The target is the phage tail component domain-containing protein: MIPDIKLNNISMLNLGWLRKSINFPAPQSQSNTIVVPGRNSPIRYTEALGRVSYQPRSFDISLSMLGTREKFNQMSEQIVNRFAGRLVDVILSEEPALYYVGTLEITPGYDPLTHKGQLAISSTDSDAYRYHTTETVVIQNGNGMAVLTNDFMPAVPTVTVTEETTLKWQVGTDRFIKTVSAGTWTFPELELGQGENEIEVTTGGTVTFRYREGRL

The starting minibinder: MPSVEADPDRENDDFLYGYLYLRDGDKNDFLGSFVIAFNDGKADEVKVFVDKSDLSESPESIMKKIKKTLKDKFGATDVTEEDFIFLDD

Computed backbone of the complex, before any changes:
Amino acid sequence: MIPDIKLNNISMLNLGWLRKSINFPAPQSQSNTIVVPGRNSPIRYTEALGRVSYQPRSFDISLSMLGTREKFNQMSEQIVNRFAGRLVDVILSEEPALYYVGTLEITPGYDPLTHKGQLAISSTDSDAYRYHTTETVVIQNGNGMAVLTNDFMPAVPTVTVTEETTLKWQVGTDRFIKTVSAGTWTFPELELGQGENEIEVTTGGTVTFRYREGRL
Amino acid sequence: MPSVEADPDRENDDFLYGYLYLRDGDKNDFLGSFVIAFNDGKADEVKVFVDKSDLSESPESIMKKIKKTLKDKFGATDVTEEDFIFLDD
């Protein structure tokens, strides 16, 4: 399979760029330590905050083309003007269900001896999470138990209700109840964990949950 | 009669790519480039980039010549019109 990369859903292969190499290292956990005078080892507070946080990930991409310097200049100018220094969604053809997000630095280079053009593309501020390319939508009609399946990244859904609706759910040992009128709502307390999240719905209408899933 | 020549530039285990030239008598003009992905030693997927805008032949005629050359030289038998990208358009 010829590898491709999409930048903001635009195929680089279809624009004449061969994906020569990629390097997308796993994100590193944020080292949260404090050196306390009189202790032999630092205190690790990552666990004290109740969950692991992650540093931004970095990545590198090399694209190439074969042709004249004039064609390279034309082709590379289009990419640089469109994407350089901008926050971009990046989809690898091997994993079309996920995208990375990061600010791109782009360095063109042309070798007149071999007639090869190259774009070196990198990011050092990429989000640690990769996001699902498709937003997750769960629709509950009438009373019942809505089951919202979520990937690793915690998510807070947008909730759209057509009539007065009561939602009941639990996070750990904490129980929540909200009664809202027709409209679109976001509740910070309605945070979906990994796996199945149950929400008891009491409504005469329809409830639509929308959320962006993600993973590392 | 003008003909298409393919000159491979680089290979690895997964890809072969190189240059395409349009030969017309003593003239060899750069026509574009190609990439072929191989699976189990057989050509599996092809992309062709055509970047010469001043062709005297129709796009259909030039695509036919390129398909024949890639088939004859590399065994790429399933090249279709969707595998072509005309960069000068």

All structures and outcomes here were computed, and none has been tested at the bench.

## Variant 1: Y17->W

Binder Y17, on the second strand, rested against target L18. Y17->W appeared to improve predicted binding and became the baseline. The tryptophan kept target L18 and also reached S64, M65 and L66, so its larger ring probably covered a mostly nonpolar patch that tyrosine could not span.

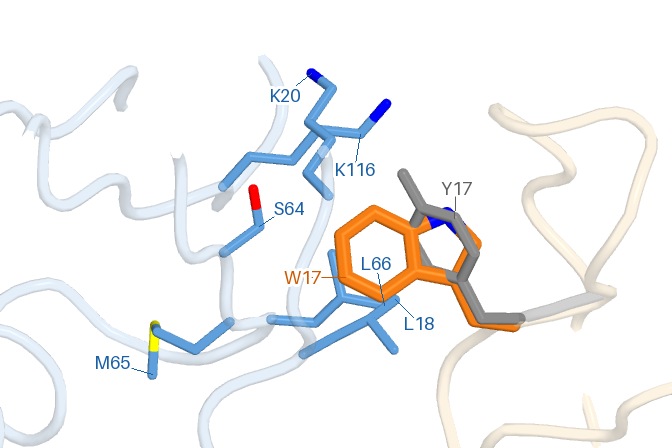
Y17->W, with the old side chain in gray, the new one in orange and target residues, including L18, S64, M65 and L66, in blue. Dashes in these pictures mark polar contacts in a single prediction; the discussion ignores those that don't recur across predictions.

## Variant 2: D9->E, W17->Y, D54->S

Binder D9 formed a salt bridge with target K116, W17 covered the patch around target L18, and loop residue D54 had no lasting contact. Predicted affinity decreased relative to the baseline, which stayed in place. E9 kept the bridge and S54 stayed out of contact, but Y17 reached only target L18, and binder L87 lost a backbone hydrogen bond to target K71. Given variant 1, removing the tryptophan was the likeliest cause.

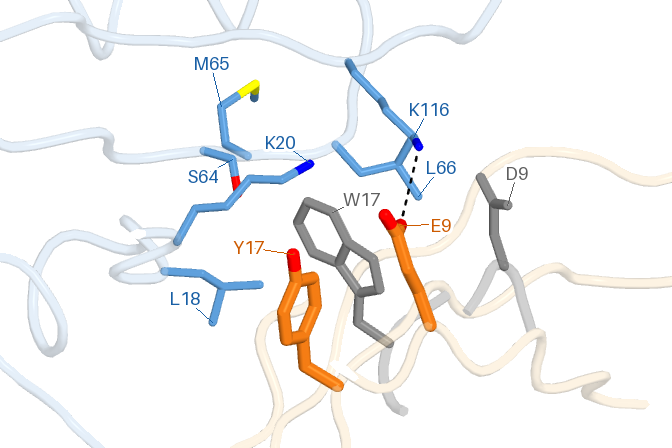
W17->Y and D9->E beside target L18, S64, M65, L66 and K116.

## Variant 3: F15->W, S33->M, E45->L

Binder F15 lay against target I2 and P3, and S33 against target L66. Binder E45 touched target M1 and I2, hydrogen bonding to the latter's backbone. Together the mutations sharply weakened predicted affinity and were dropped. The binder could no longer be placed reliably on the target, so contacts could not explain the loss or single out a mutation.

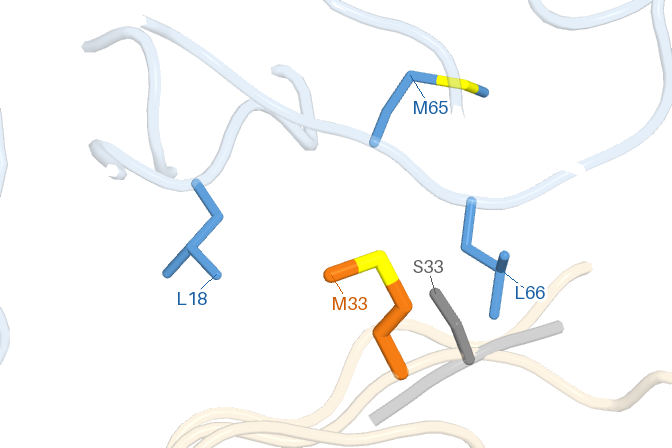
S33->M near target L18, M65 and L66.

## Variant 4: D9->A, E11->K, L87->T

Binder D9 paired with target K116, E11 had no stable partner, and the L87 backbone hydrogen bonded to target K71. Taken as a set, the mutations appeared to disfavor modelled binding and were not kept. T87 still bonded to target K71, but A9 lost the salt bridge and only grazed target L66. Trading away acids near target lysines may have hurt, though no mutation was isolated.

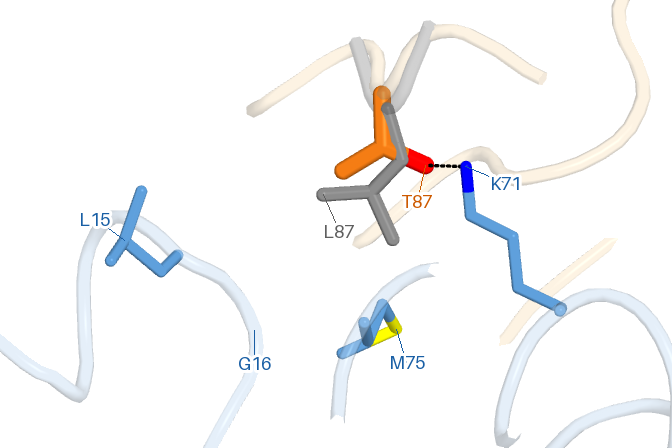
L87->T with target L15, G16, K71 and M75.

## Variant 5: Y19->R, D89->N

Binder Y19 leaned on target L66 and H115 and hydrogen bonded to the T114 backbone, while the binder's terminal D89 brushed target K71 and Q74. This variant's affinity was estimated to be higher than the baseline's, and both mutations were carried forward. R19 kept target L66 and bonded to the backbones of both T114 and H115. N89 stayed peripheral, and binder L87 gained contact with target M75. Arginine's reach and hydrogen bond donors plausibly suited this target loop, but the pair could not be separated here.

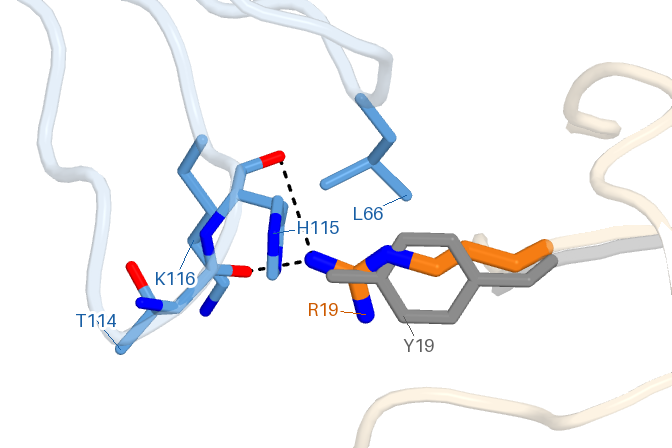
Y19->R beside target L66, T114, H115 and K116.

## Variant 6: R10->E

Binder R10 made no persistent contact in the baseline, though in the starting design it sat near the like charges of target K20 and K116. The R10->E variant was a stronger predicted binder and was adopted. E10 formed salt bridges with both lysines, replacing ones that binder E11 had by then acquired. Binder D9 gained contact with target L66, while L87 lost its bond to target K71. The charge reversal probably turned repulsion into attraction.

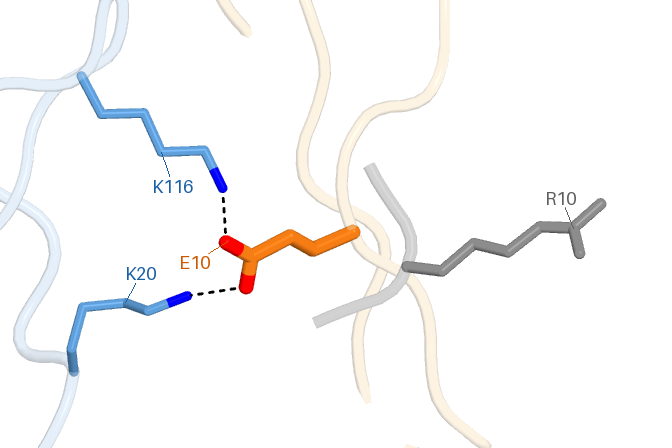
R10->E with target K20 and K116.

## Variant 7: F49->N

Binder F49, on the fourth strand, sat against target L13 and G16. F49->N appeared to have no real effect on predicted binding, so F49 stayed. The asparagine hydrogen bonded to the target G16 backbone, and binder K47 and L87 gained bonds to target N14 and K71, respectively. These polar contacts may have offset the missing ring.

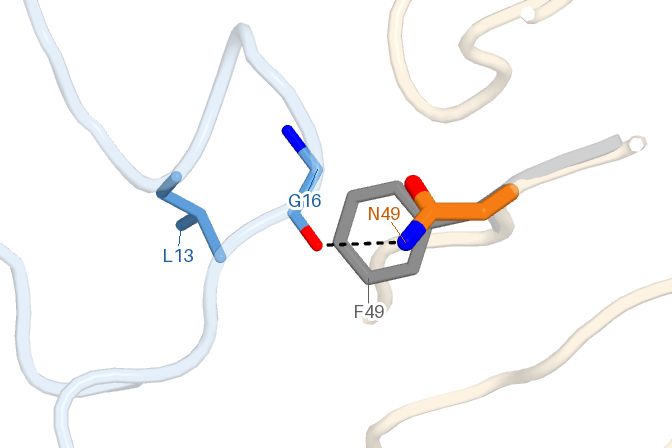
F49->N next to target L13 and G16.

## Variant 8: D9->E, F15->L, E45->D

Binder D9 touched target L66 and bridged to K116, F15 met target P3, and E45 lay against target I2 and bonded to its backbone. Computed affinity increased, and all three mutations joined the baseline. E9 added packing against target K116, binder L15 reached target I2 as well as P3, and D45 preserved the glutamate's contacts. A closer fit at position 9 or 15 could explain the gain, but neither was tested alone.

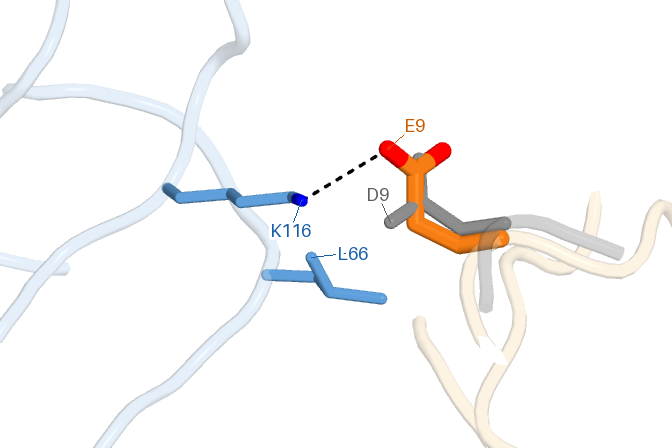
D9->E beside target L66 and K116.

## Variant 9: K47->P

Binder K47 lay across target I2 and L13. K47->P weakened predicted affinity and was discarded. Proline retained only target I2, while binder L15 lost target P3 and binder A37 lost target M1. Proline is short and lacks a backbone NH, so it probably both gave up reach and disturbed the fourth strand.

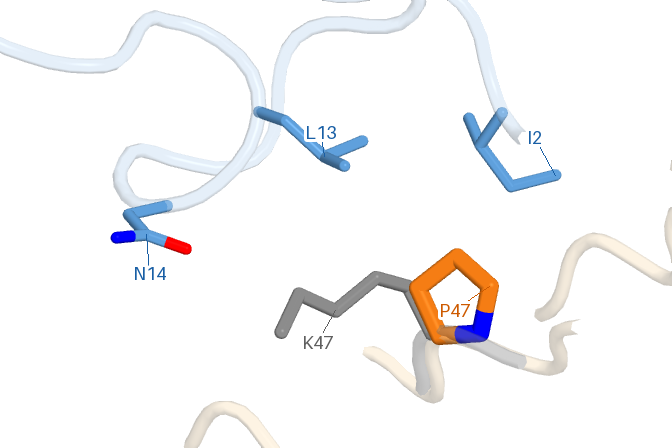
K47->P near target I2, L13 and N14.

## Variant 10: R19->Y

Binder R19 touched target L66 and bonded to the T114 and H115 backbones. Taken on its own, R19->Y appeared to disfavor modelled binding, so arginine stayed. Tyrosine kept target L66 and T114 but lost the H115 bond, and a new salt bridge from binder D51 to target K71 evidently did not compensate. This reversion supported arginine as a source of the gain in variant 5.

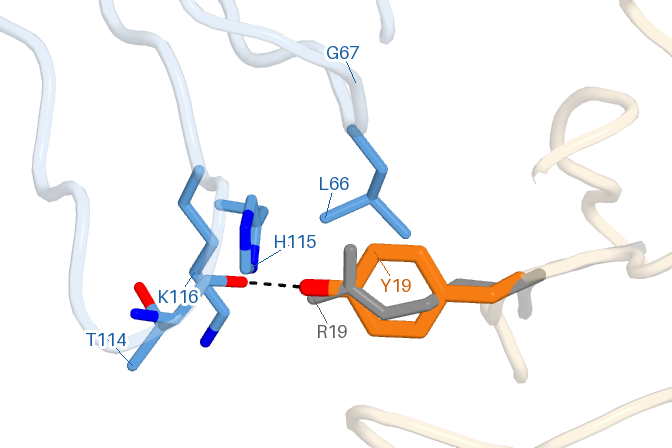
R19->Y with target L66, T114 and H115.

## Variant 11: F49->I

Binder F49 still contacted target L13 and G16. The F49->I variant's affinity was estimated to be close to the baseline's, and it was not adopted. Isoleucine touched only target G16, while binder D51 bridged to target K71. As with asparagine, losing target L13 seemed to cost little at this position.

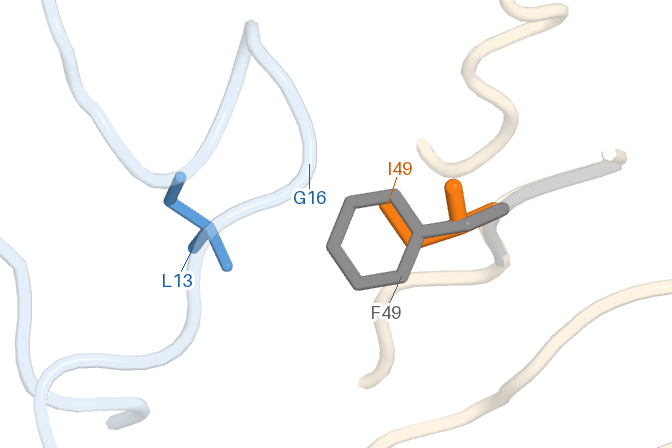
F49->I beside target L13 and G16.

## Variant 12: N89->E

Binder N89 only skimmed target Q74. The N89->E variant was predicted to be about as effective a binder as the baseline, which was retained. E89 grazed target K71 and Q74 without forming a salt bridge, perhaps because the chain end was too mobile to hold one.

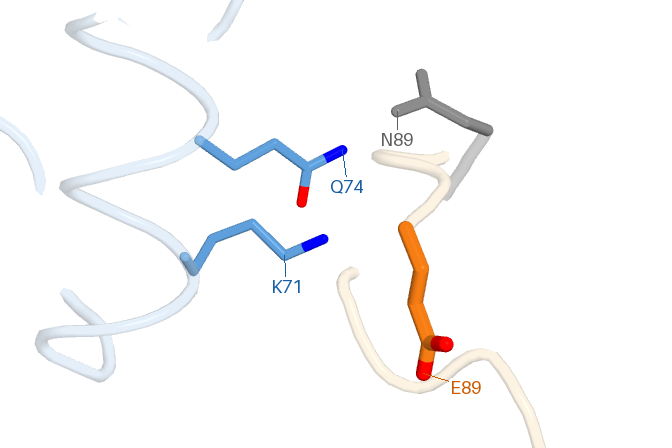
N89->E near target K71 and Q74, with the old binder overlaid on the new pose.

## Variant 13: L15->F, V46->A

Binder L15 contacted target I2 and P3, and V46 made glancing contact with target I2. The pair appeared to leave predicted binding essentially unchanged and was not kept. F15 touched only target P3, and A46 remained marginal. Binder R19 lost its bond to target H115, while D51 bridged to target K71. Unless the changes offset each other, leucine alone probably did not account for variant 8.

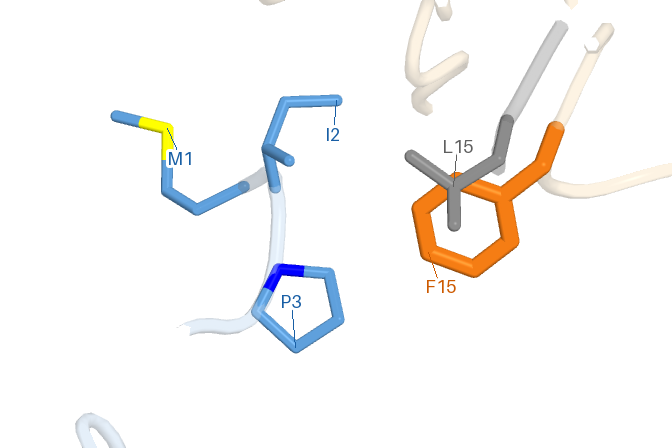
Binder L15->F with target M1, I2 and P3.

## Variant 14: W17->L, R19->E, I85->F

Binder W17 spanned target L18, K20, S64, M65 and L66, R19 held target L66 and the T114 and H115 backbones, and I85 touched target N14. Predicted affinity fell far below the baseline, and the variant was dropped. L17 kept only target L18 and L66, E19 lost both hydrogen bonds, and F85 still met target N14. Binder V35 and A37 also lost target L18 and I2, respectively. Leucine covers less surface and glutamate cannot donate those bonds, so both probably contributed, though their shares were unresolved.

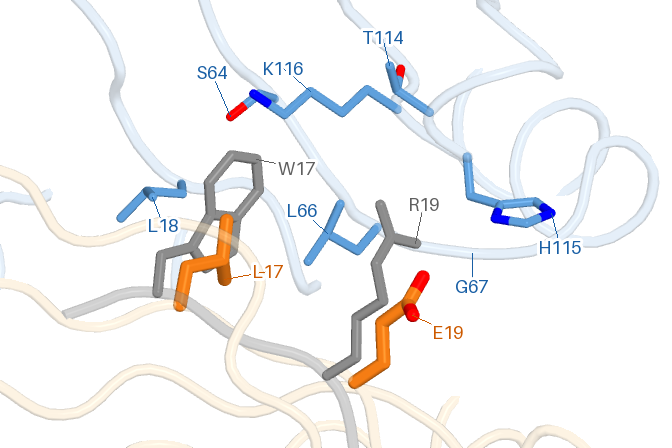
W17->L and R19->E beside target L18, S64, L66, T114 and H115.

## Variant 15: V35->L

Binder V35, on the third strand, nestled against target I2 and L18. V35->L left predicted affinity about as it was, and valine stayed. Leucine made the same contacts, suggesting that this nonpolar spot tolerated a slightly larger side chain without rewarding it.

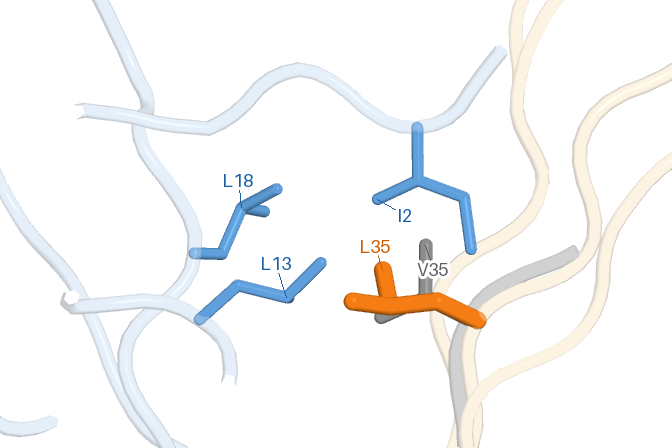
V35->L near target I2, L13 and L18.

## The final design and what the predictions favored

The best design was variant 8: MPSVEADPEEENDDLLWGRLYLRDGDKNDFLGSFVIAFNDGKADDVKVFVDKSDLSESPESIMKKIKKTLKDKFGATDVTEEDFIFLDN

It carried D9->E, R10->E, F15->L, Y17->W, Y19->R, E45->D and D89->N, and was predicted to bind far better than the start, with a confidently modelled interface.

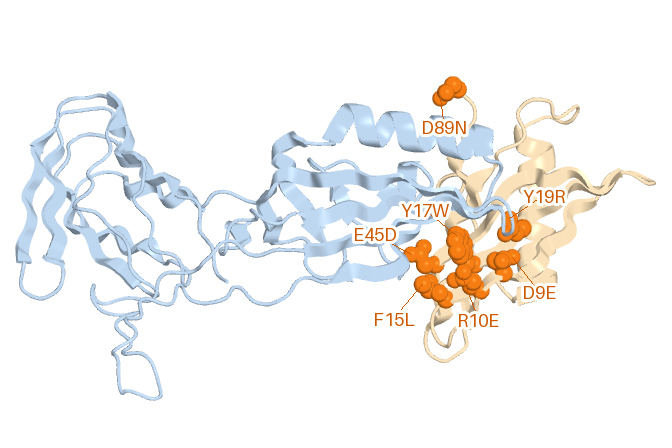
The final complex, with the target in pale blue, the binder in pale orange and side chains that differ from the start as orange spheres.

The predictions favored a large aromatic at binder position 17, where tryptophan covered target L18 and S64 to L66. They also favored a long hydrogen bond donor at 19, where arginine reached the target T114 and H115 backbones, and an acid at 10 facing target K20 and K116, probably helped by another at 9.

Around target I2, the best design used nonpolar side chains at binder positions 15, 35 and 37, a hydrogen bond acceptor at 45, and lysine's long chain at 47. Positions 35, 49 and 89 tolerated the single mutations tried there.

The predictions argued against shrinking binder residue 17, placing positive charge opposite target K20 and K116, or putting proline at 47. They also suggested caution with an acid at 19 and with F15->W, S33->M and E45->L, although those were only seen in combinations.